# Substitutions in a nanobody designed against ribonuclease P protein

The target is the ribonuclease P protein component from an unclassified Elusimicrobiota bacterium.

Target sequence: MKLFSFRKEDKLRHSPEFKRVFKNGKAMRSSGIVMFVYRRSASGPGHEIKRVRVGIVLSRKVGNAVARNRLKRQLREIFRLNKHFLDQGVDIVFLAREKLPSFDYGKLKDMVFGLWERAKVINQ

Starting nanobody, numbered sequentially along the chain: QVQLVESGGGSVQAGGSLRLSCAASGSIRKFLNVGWFRQAPGKEREGVAALSRYNGKTYYADSVKGRFTVSLDNAKNTVYLQMNSLKPEDTALYYCAANNRFLASVLAPSNMAYWGQGTQVTVSA

Predicted complex (target, then binder):
């Protein structure tokens, strides 16, 4: 039951957290979405947080508010249902700055899993 | 480290049934794919039945389709293989295996990362 929760602890919430990921994380791209992955150090900022967390940053160029909210909802649901497959102690940020199509959920899920596997964040 | 432990093997006459169980030391929910493999004397290990959490689909070798059923009990942290209408050709050492590989064949032994020690199934004529 708590396996599929999506609480504030599962999210990046504050500007310094996003800046840290953008500055120090590794980027991977697919279909106009860039995913940043930052592995928190044992002694650095946020070291006490053990879970994987997600942030989503969509510029207005991605689409209108309805389109951006739909994409955000899709990405959150993919993360919420599948975060237990991921390495812990990791911050993941999805960034998009260009116009994007309305994604089919299944195809978006495949794309996200592909990014996660390429970034080696799926827990082995 | 994850350990997989099979149970439920034994001897049975042709036409009989057995149910194999596979218990995981950690949460079975952390695996994208779990399945059953077997190795008969003098033969290579082959995929029998598997389940993918990615798409919820089950996969079966042609030789067992319609007779075997793989299932998952998250509450008991256990994967099952129900084997009906058993044949002498089903005699083998049966293994539970798992991986977290996206887009890999779930019935290919080479794609599995975690293996149990196996449980013997013997089907007499």
């Amino acid at each position: 039951m708590k396996l599929f929760s999506f609480r504030k602890e599962d999210k990046l919430r504050h500007s310094p957290e996003f800046k840290r990921v953008f500055k120090n994380g590794k980027a991977m791209r697919s279909s106009g979405i860039v995913m940043f992955v930052y592995r928190r150090s044992a002694s650095g900022p946020g070291h006490e947080i053990k879970r994987v967390r997600v942030g989503i940053v969509l510029s207005r160029k991605v689409g209108n508010a309805v389109a951006r909210n739909r994409l955000k909802r899709q990405l959150r649901e993919i993360f919420r249902l599948n975060k237990h497959f991921l390495d812990q102690g990791v911050d993941i940020v999805f960034l998009a700055r260009e116009k994007l199509p309305s994604f089919d959920y299944g195809k978006l899920k495949d794309m996200v899993f592909g990014l996660w596997e390429r970034a080696k964040v799926i827990n082995q | 480290q994850v350990q997989l432990v099979e149970s439920g093997g034994g001897s049975v006459q042709a036409g009989g049934s057995l149910r194999l169980s596979c218990a995981a030391s950690g949460s079975i929910r952390k695996f994208l794919n779990v399945g059953w493999f077997r190795q008969a004397p003098g033969k290579e290990r082959e995929g029998v039945a598997a389940l993918s959490r990615y798409n919820g689909k089950t996969y079966y070798a042609d030789s067992v389709k319609g007779r075997f059923t793989v299932s998952l009990d998250n509450a008991k942290n256990t994967v099952y293989l129900q084997m009906n209408s058993l044949k002498p050709e089903d005699t083998a050492l049966y293994y539970c295996a798992a991986n977290n590989r996206f887009l890999a064949s779930v019935l290919a032994p080479s794609n599995m990362a975690y293996w149990g020690q196996g449980t013997q199934v013997t089907v007499s004529a």

All structures and outcomes here are computational predictions, untested by experiment.

## K30→R

The first variant makes the substitution K30→R in the binder's CDR1, and the modelled interface improves. Lysine only grazes target H84 and F85, whereas arginine hydrogen-bonds to target N123. The longer reach of its guanidinium group may outweigh the loss of a bond between the backbone of binder R29 and target H84. This variant becomes the running best.

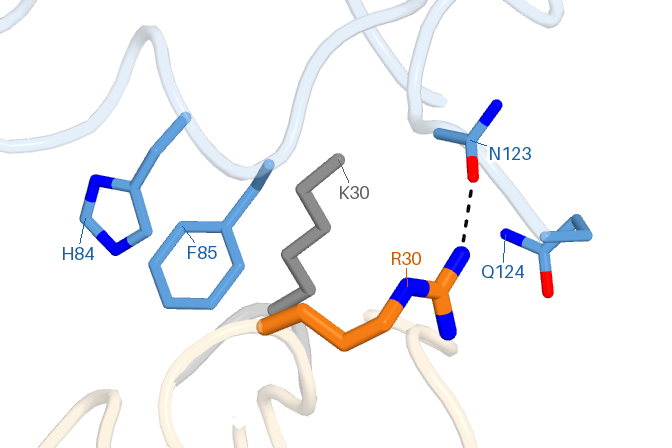
K30→R, with the old side chain in gray, the new one in orange, and target H84, F85, N123 and Q124 in blue. Throughout, dashed lines are the polar contacts of just the one model drawn; the text counts only contacts that most of the models share.

## R29→F

With R29→F in CDR1, the design scores far below the running best. Arginine rests against target L3, a loop residue that might seem a good partner for a hydrophobic ring. The variant cannot be placed reliably on the target, however, so its contacts offer no explanation. R29 stays.

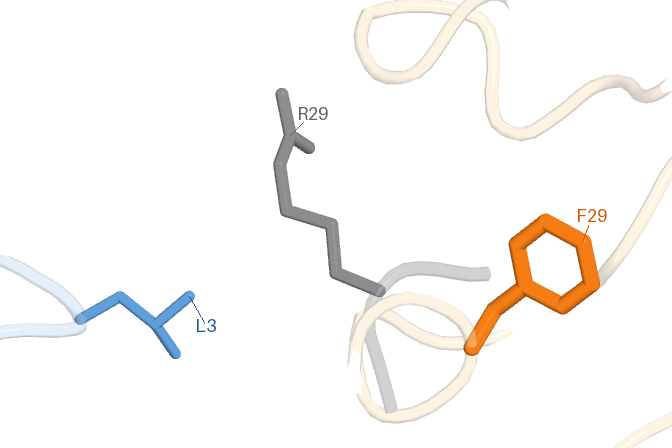
R29→F near target L3, with the variant laid onto the earlier design's pose.

## F102→L and Y114→Q

Two CDR3 substitutions, F102→L and Y114→Q, come out behind in the prediction. Binder F102 covers target D110, F113 and G114 on a helix. Leucine keeps the backbone hydrogen bond to target E117 but lies against F113 alone. Binder Y114 rests on target Q124 and bonds to its backbone, while glutamine finds no lasting partner. Either loss could be responsible, and neither substitution is kept.

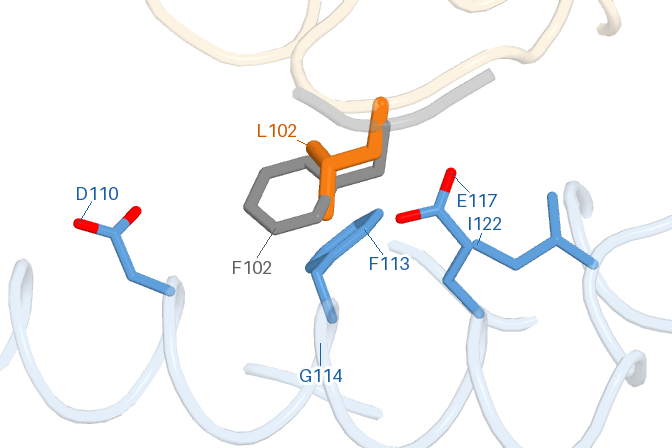
F102→L beside target D110, F113, G114, E117 and I122.

## T58→L and N100→R

Combining T58→L in CDR2 with N100→R in CDR3 makes the modelled interface deteriorate sharply. Position 58 has no persistent target contact in either form. R100 retains a hydrogen bond to the backbone of target N123 and leans on N123 and Q124, but loses its backbone bond to Q124. Hydrogen bonds from binder R30, F102 and Y114 also disappear, suggesting that the bulky arginine unsettles its surroundings, although it is not tested alone. Both substitutions are dropped.

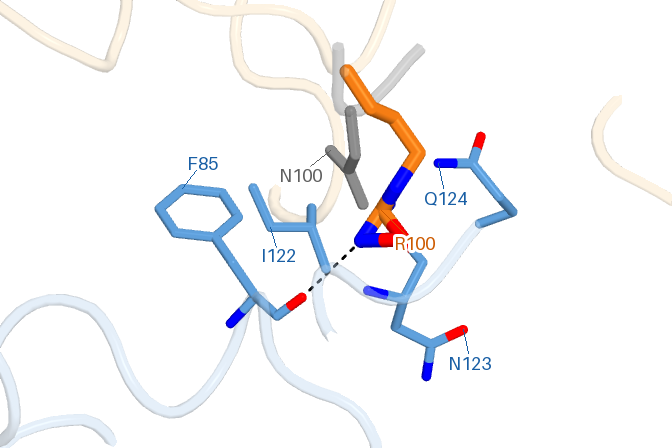
N100→R among target F85, I122, N123 and Q124.

## R29→I and Y54→E

The variant carrying R29→I in CDR1 and Y54→E in CDR2 underperforms badly in silico and is set aside. In the running best, R29 meets target L3, while Y54 lies across target K109, D110 and F113 and hydrogen-bonds to K109 and D110. Glutamate would remove the ring and bring negative charge toward D110. That is a plausible penalty, but the variant's placement is too uncertain to confirm it, and R29→I may contribute.

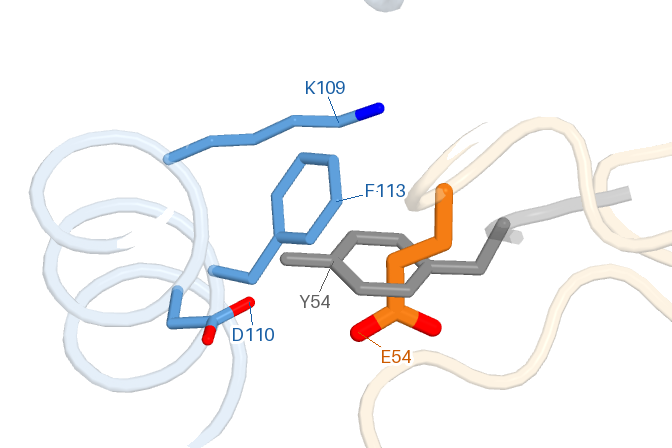
Y54→E beside target K109, D110 and F113.

## L32→F and F102→I

Together, L32→F in CDR1 and F102→I in CDR3 fall far behind in the prediction. The original leucine sits against target F85, and the phenylalanine spans the helix around target F113. No dependable arrangement emerges for the variant. Both sites remain hydrophobic, which suggests that size and shape matter at one or both. The running best stands.

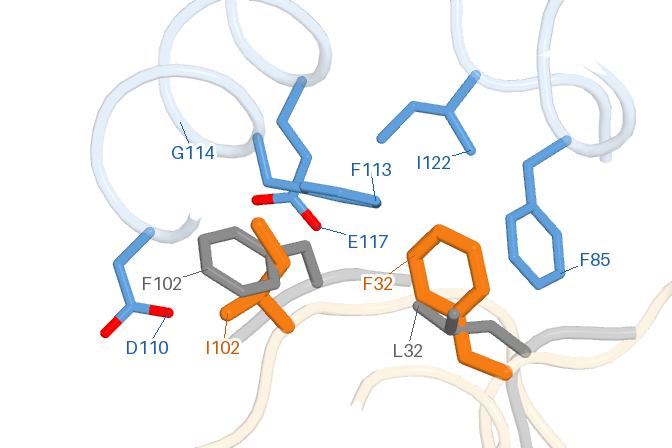
F102→I and L32→F with target F85, D110, F113, G114, E117 and I122.

## R101→K

The conservative CDR3 substitution R101→K scores about level with the running best. Arginine forms a salt bridge with target E117, whereas lysine only brushes target E117 and Q124. The bridge therefore appears to contribute little, at least while the positive charge remains. R101 is retained.

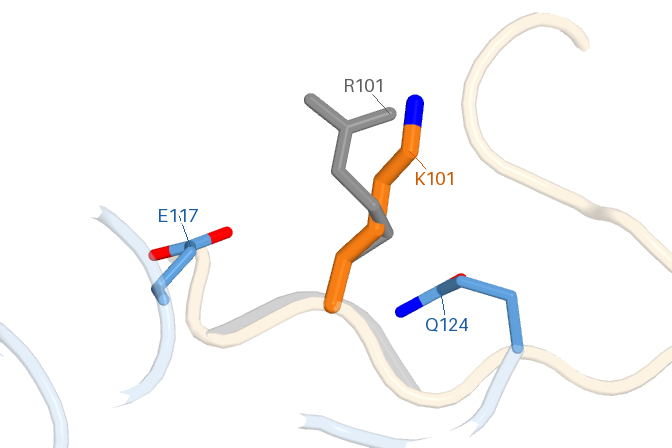
R101→K near target E117 and Q124.

## F31→L and Y114→R

Pairing F31→L in CDR1 with Y114→R in CDR3 gives a variant that outperforms the running best in silico. Position 31 stays in marginal contact with target F85. R114 gives up tyrosine's packing against target Q124 but preserves the hydrogen bond to its backbone, so the ring seems dispensable. Meanwhile, binder R30 moves its hydrogen bond from target N123 to the backbone of target H84. The gain cannot be assigned to either substitution alone, and both enter the new running best.

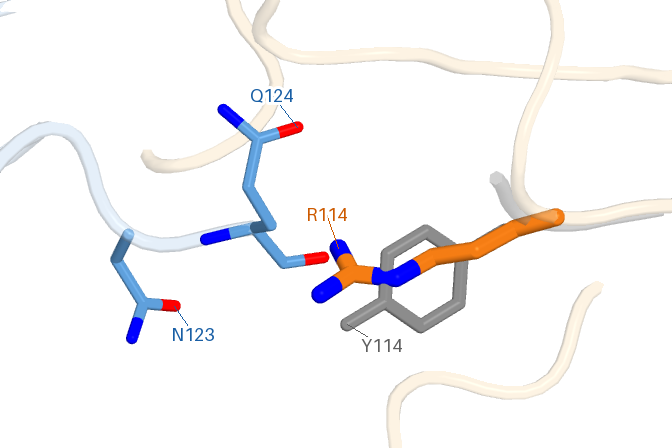
Y114→R beside target N123 and Q124.

## L31→N and L32→D

When CDR1 receives L31→N and L32→D, the modelled interface deteriorates severely. L31 only skims target F85, while L32 sits snugly against it. Burying a carboxylate beside that aromatic ring would probably be costly, though the variant has no trustworthy docked position and the asparagine may also matter. Both leucines stay.

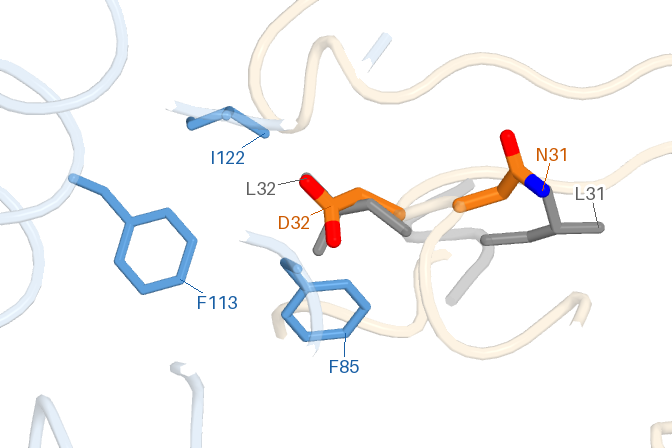
L32→D and L31→N near target F85, F113 and I122, with the variant laid onto the earlier design's pose.

## R30→S and L31→Y

Another CDR1 pair, R30→S and L31→Y, scores far below the running best. Serine, presumably too short, loses arginine's hydrogen bond to the backbone of target H84 and merely grazes target F85. Tyrosine engages F85 no more closely than leucine does. Binder N100 gains contact with target I122, evidently without making up the difference. Neither substitution is carried forward.

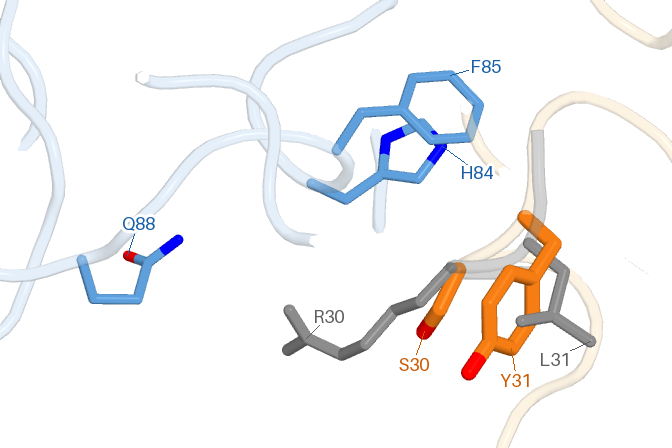
R30→S and L31→Y with target H84, F85 and Q88.

## L31→V and Y54→N

A variant with L31→V in CDR1 and Y54→N in CDR2 comes out far behind in the prediction and is discarded. Position 31 remains peripheral. N54 keeps the backbone bond to target K109 and the contact with F113, but loses the packing against K109 and D110 and the hydrogen bonds to D110. Binder F102 trades target D110 and G114 for W116 and I122, while binder L103 meets D110. The contacts point toward the missing tyrosine, though this pair alone cannot establish that.

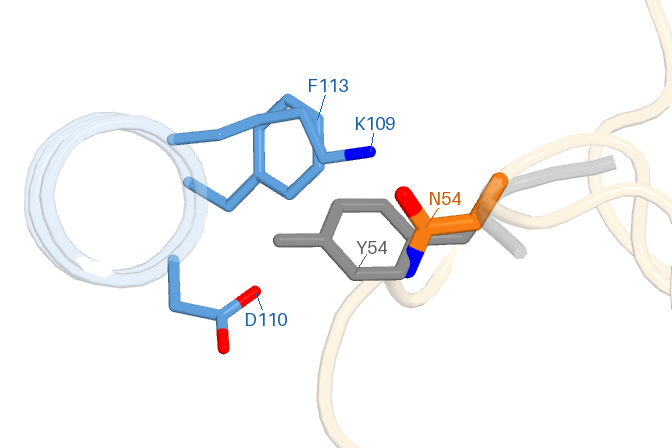
Y54→N beside target K109, D110 and F113.

## L32→H

On its own, L32→H in CDR1 underperforms by a wide margin in silico. Histidine keeps leucine's contact with target F85 and adds one with target F113, so lost contact is not the explanation. More likely, its polar ring is poorly suited to a site between phenylalanines. Touching more residues need not improve a design, and L32 remains.

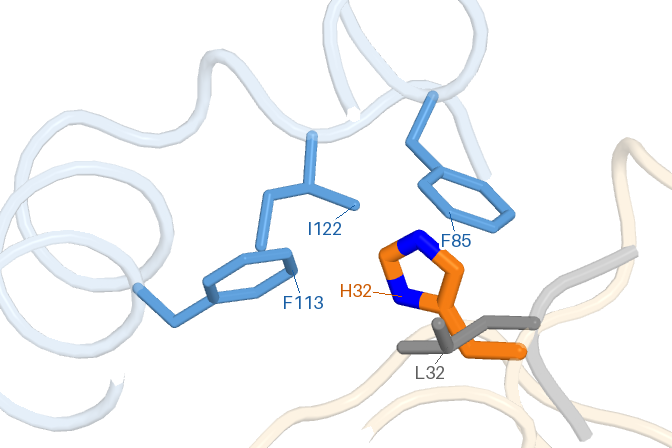
L32→H among target F85, F113 and I122.

## R114→D

Reversing a CDR3 charge with R114→D causes the modelled interface to deteriorate. Arginine hydrogen-bonds to the backbone of Q124, the target's last residue. Aspartate makes no sustained contact, and binder N100 also loses its backbone bond to Q124. An acidic side chain that cannot donate a hydrogen bond is probably a poor partner for this chain end. R114 is kept.

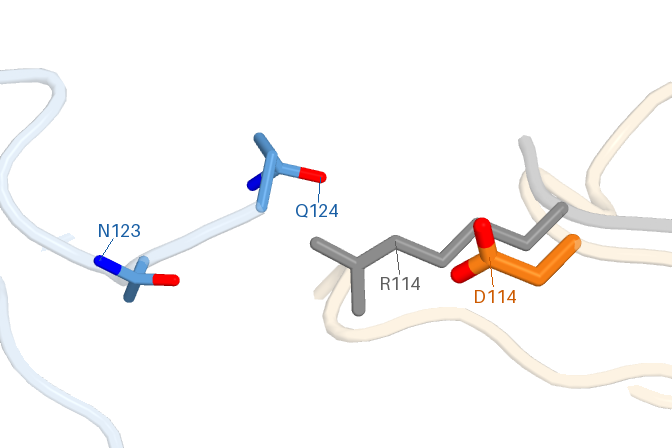
R114→D near target N123 and Q124.

## N100→T

The CDR3 variant N100→T scores below the running best. Asparagine's hydrogen bonds with target N123 and Q124 give way to simple packing against target I122 and Q124. Binder R101 gains a salt bridge with target E117, but this does not rescue the variant. The amide seems better shaped for this loop than the shorter, branched threonine, and N100 stays.

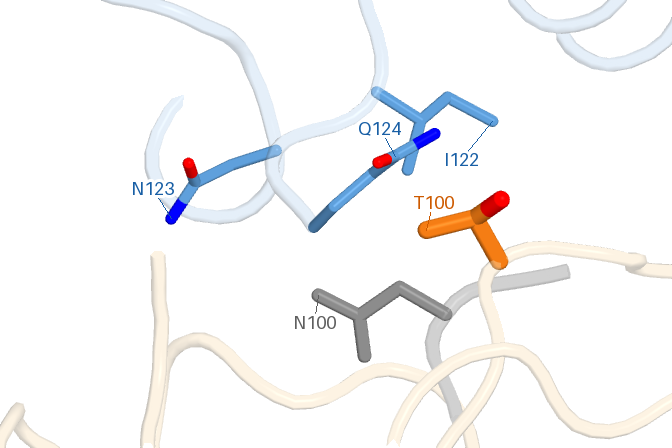
N100→T beside target I122, N123 and Q124.

## R101→N

With R101→N in CDR3, the design comes out behind in the prediction. In the running best, R101 has only glancing contact with target E117 and Q124, while asparagine forms a hydrogen bond to Q124. The contacts thus do not explain the result. Losing positive charge near E117 is one possibility, consistent with lysine being tolerated. Arginine is retained.

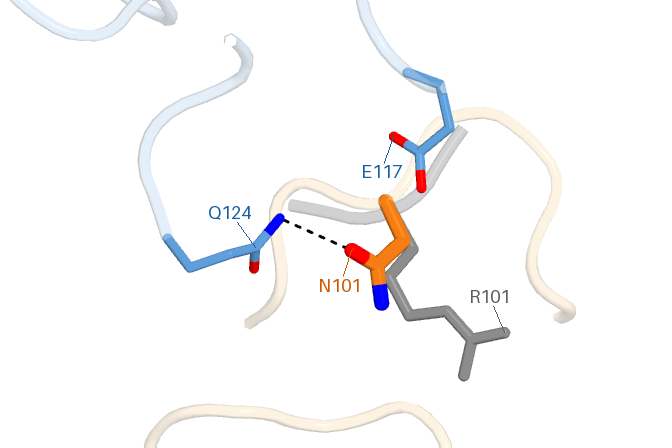
R101→N near target E117 and Q124.

## L31→V

Tested alone, L31→V in CDR1 leaves the prediction essentially unchanged. Both side chains make only faint contact with target F85, and the running best keeps leucine. This result also clarifies the earlier pairing with Y54→N: the large loss there most likely comes from replacing the tyrosine.

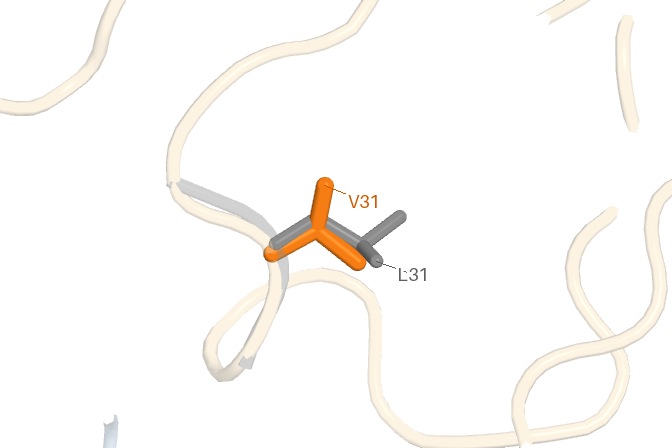
L31→V, with no target residue close enough to be drawn.

## L32→I and Y54→N

The modelled interface deteriorates greatly when L32→I in CDR1 accompanies Y54→N in CDR2. Isoleucine still meets target F85, but N54 loses tyrosine's hydrogen bonds and only brushes target N82, F85 and F113. The nanobody shifts, and its F102 leaves target D110 and G114 for N82, F85 and W116. Binder R30 loses its bond to target H84. Since F102 changes partners in both Y54→N variants, the tyrosine probably helps hold the binder in register. Neither substitution is kept.

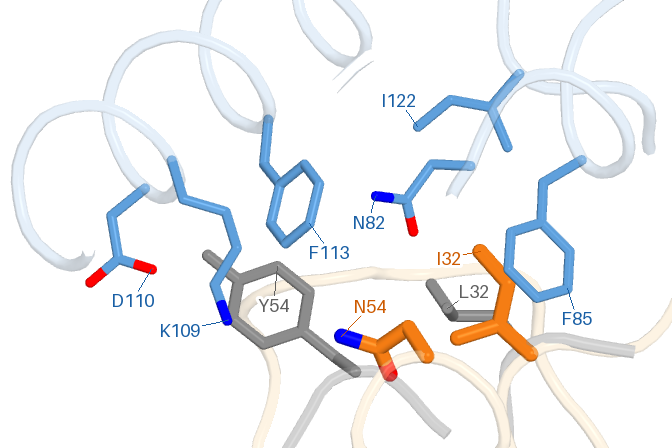
Y54→N and L32→I with target N82, F85, K109, D110, F113 and I122.

## R30→K and F102→D

Introducing R30→K in CDR1 and F102→D in CDR3 puts the design far behind in the prediction. Lysine loses the bond to the backbone of target H84, reversing an earlier favorable substitution. D102 still touches target F113 but loses the ring's wider packing and the backbone bond to target E117. Its carboxylate also approaches that of E117, where repulsion is expected. Both substitutions probably contribute, and both are dropped.

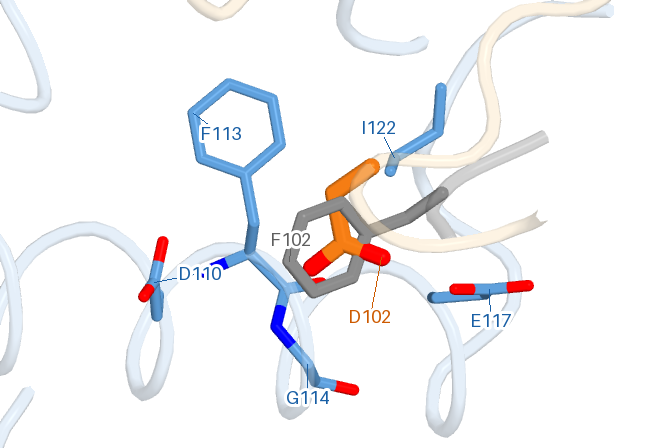
F102→D beside target D110, F113, G114, E117 and I122.

## The resulting design: K30→R, F31→L and Y114→R

The best design overall carries K30→R, F31→L and Y114→R. It scores far above the starting nanobody, and its interface is predicted with moderate confidence.

Final sequence: QVQLVESGGGSVQAGGSLRLSCAASGSIRRLLNVGWFRQAPGKEREGVAALSRYNGKTYYADSVKGRFTVSLDNAKNTVYLQMNSLKPEDTALYYCAANNRFLASVLAPSNMARWGQGTQVTVSA

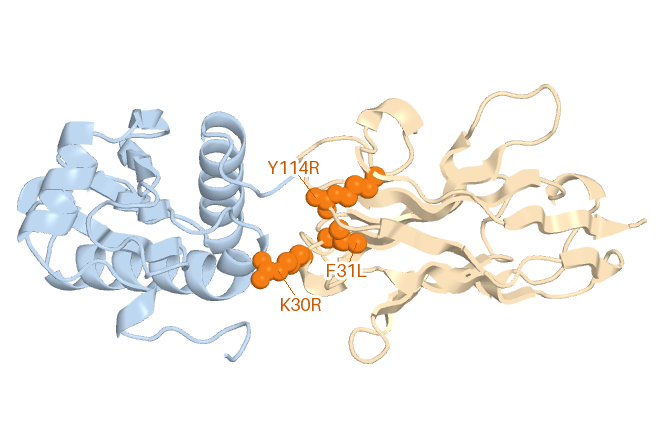
The final complex, with the target in pale blue, the binder in pale orange, and side chains that differ from the start as orange spheres.

## What this target wants from a binder

The predictions favor aromatic side chains against the target helix spanning K109 to E117. Binder Y54 combines packing with hydrogen bonds to target D110, while binder F102 covers the surface around target F113 and G114. Every variant replacing either ring falls behind, although each also carries a second substitution. Beside target F85, the predictions favor leucine at binder position 32. Binder R53 also rests on F85 but is never varied.

Around this core, the favored side chains are polar. Binder R30 hydrogen-bonds to the backbone of target H84, binder N100 and R114 engage the target's terminal loop, and binder R29 lies against target L3. Position 101 accepts arginine or lysine, and position 31 accepts leucine or valine.

The predictions argue against polar residues at binder position 32, hydrophobic replacements at 29, and exchanging the asparagine at 100 for threonine or arginine. They also disfavor aspartate at 114 and, less certainly, acidic residues at 32, 54 and 102, the last two of which face the target's own carboxylates.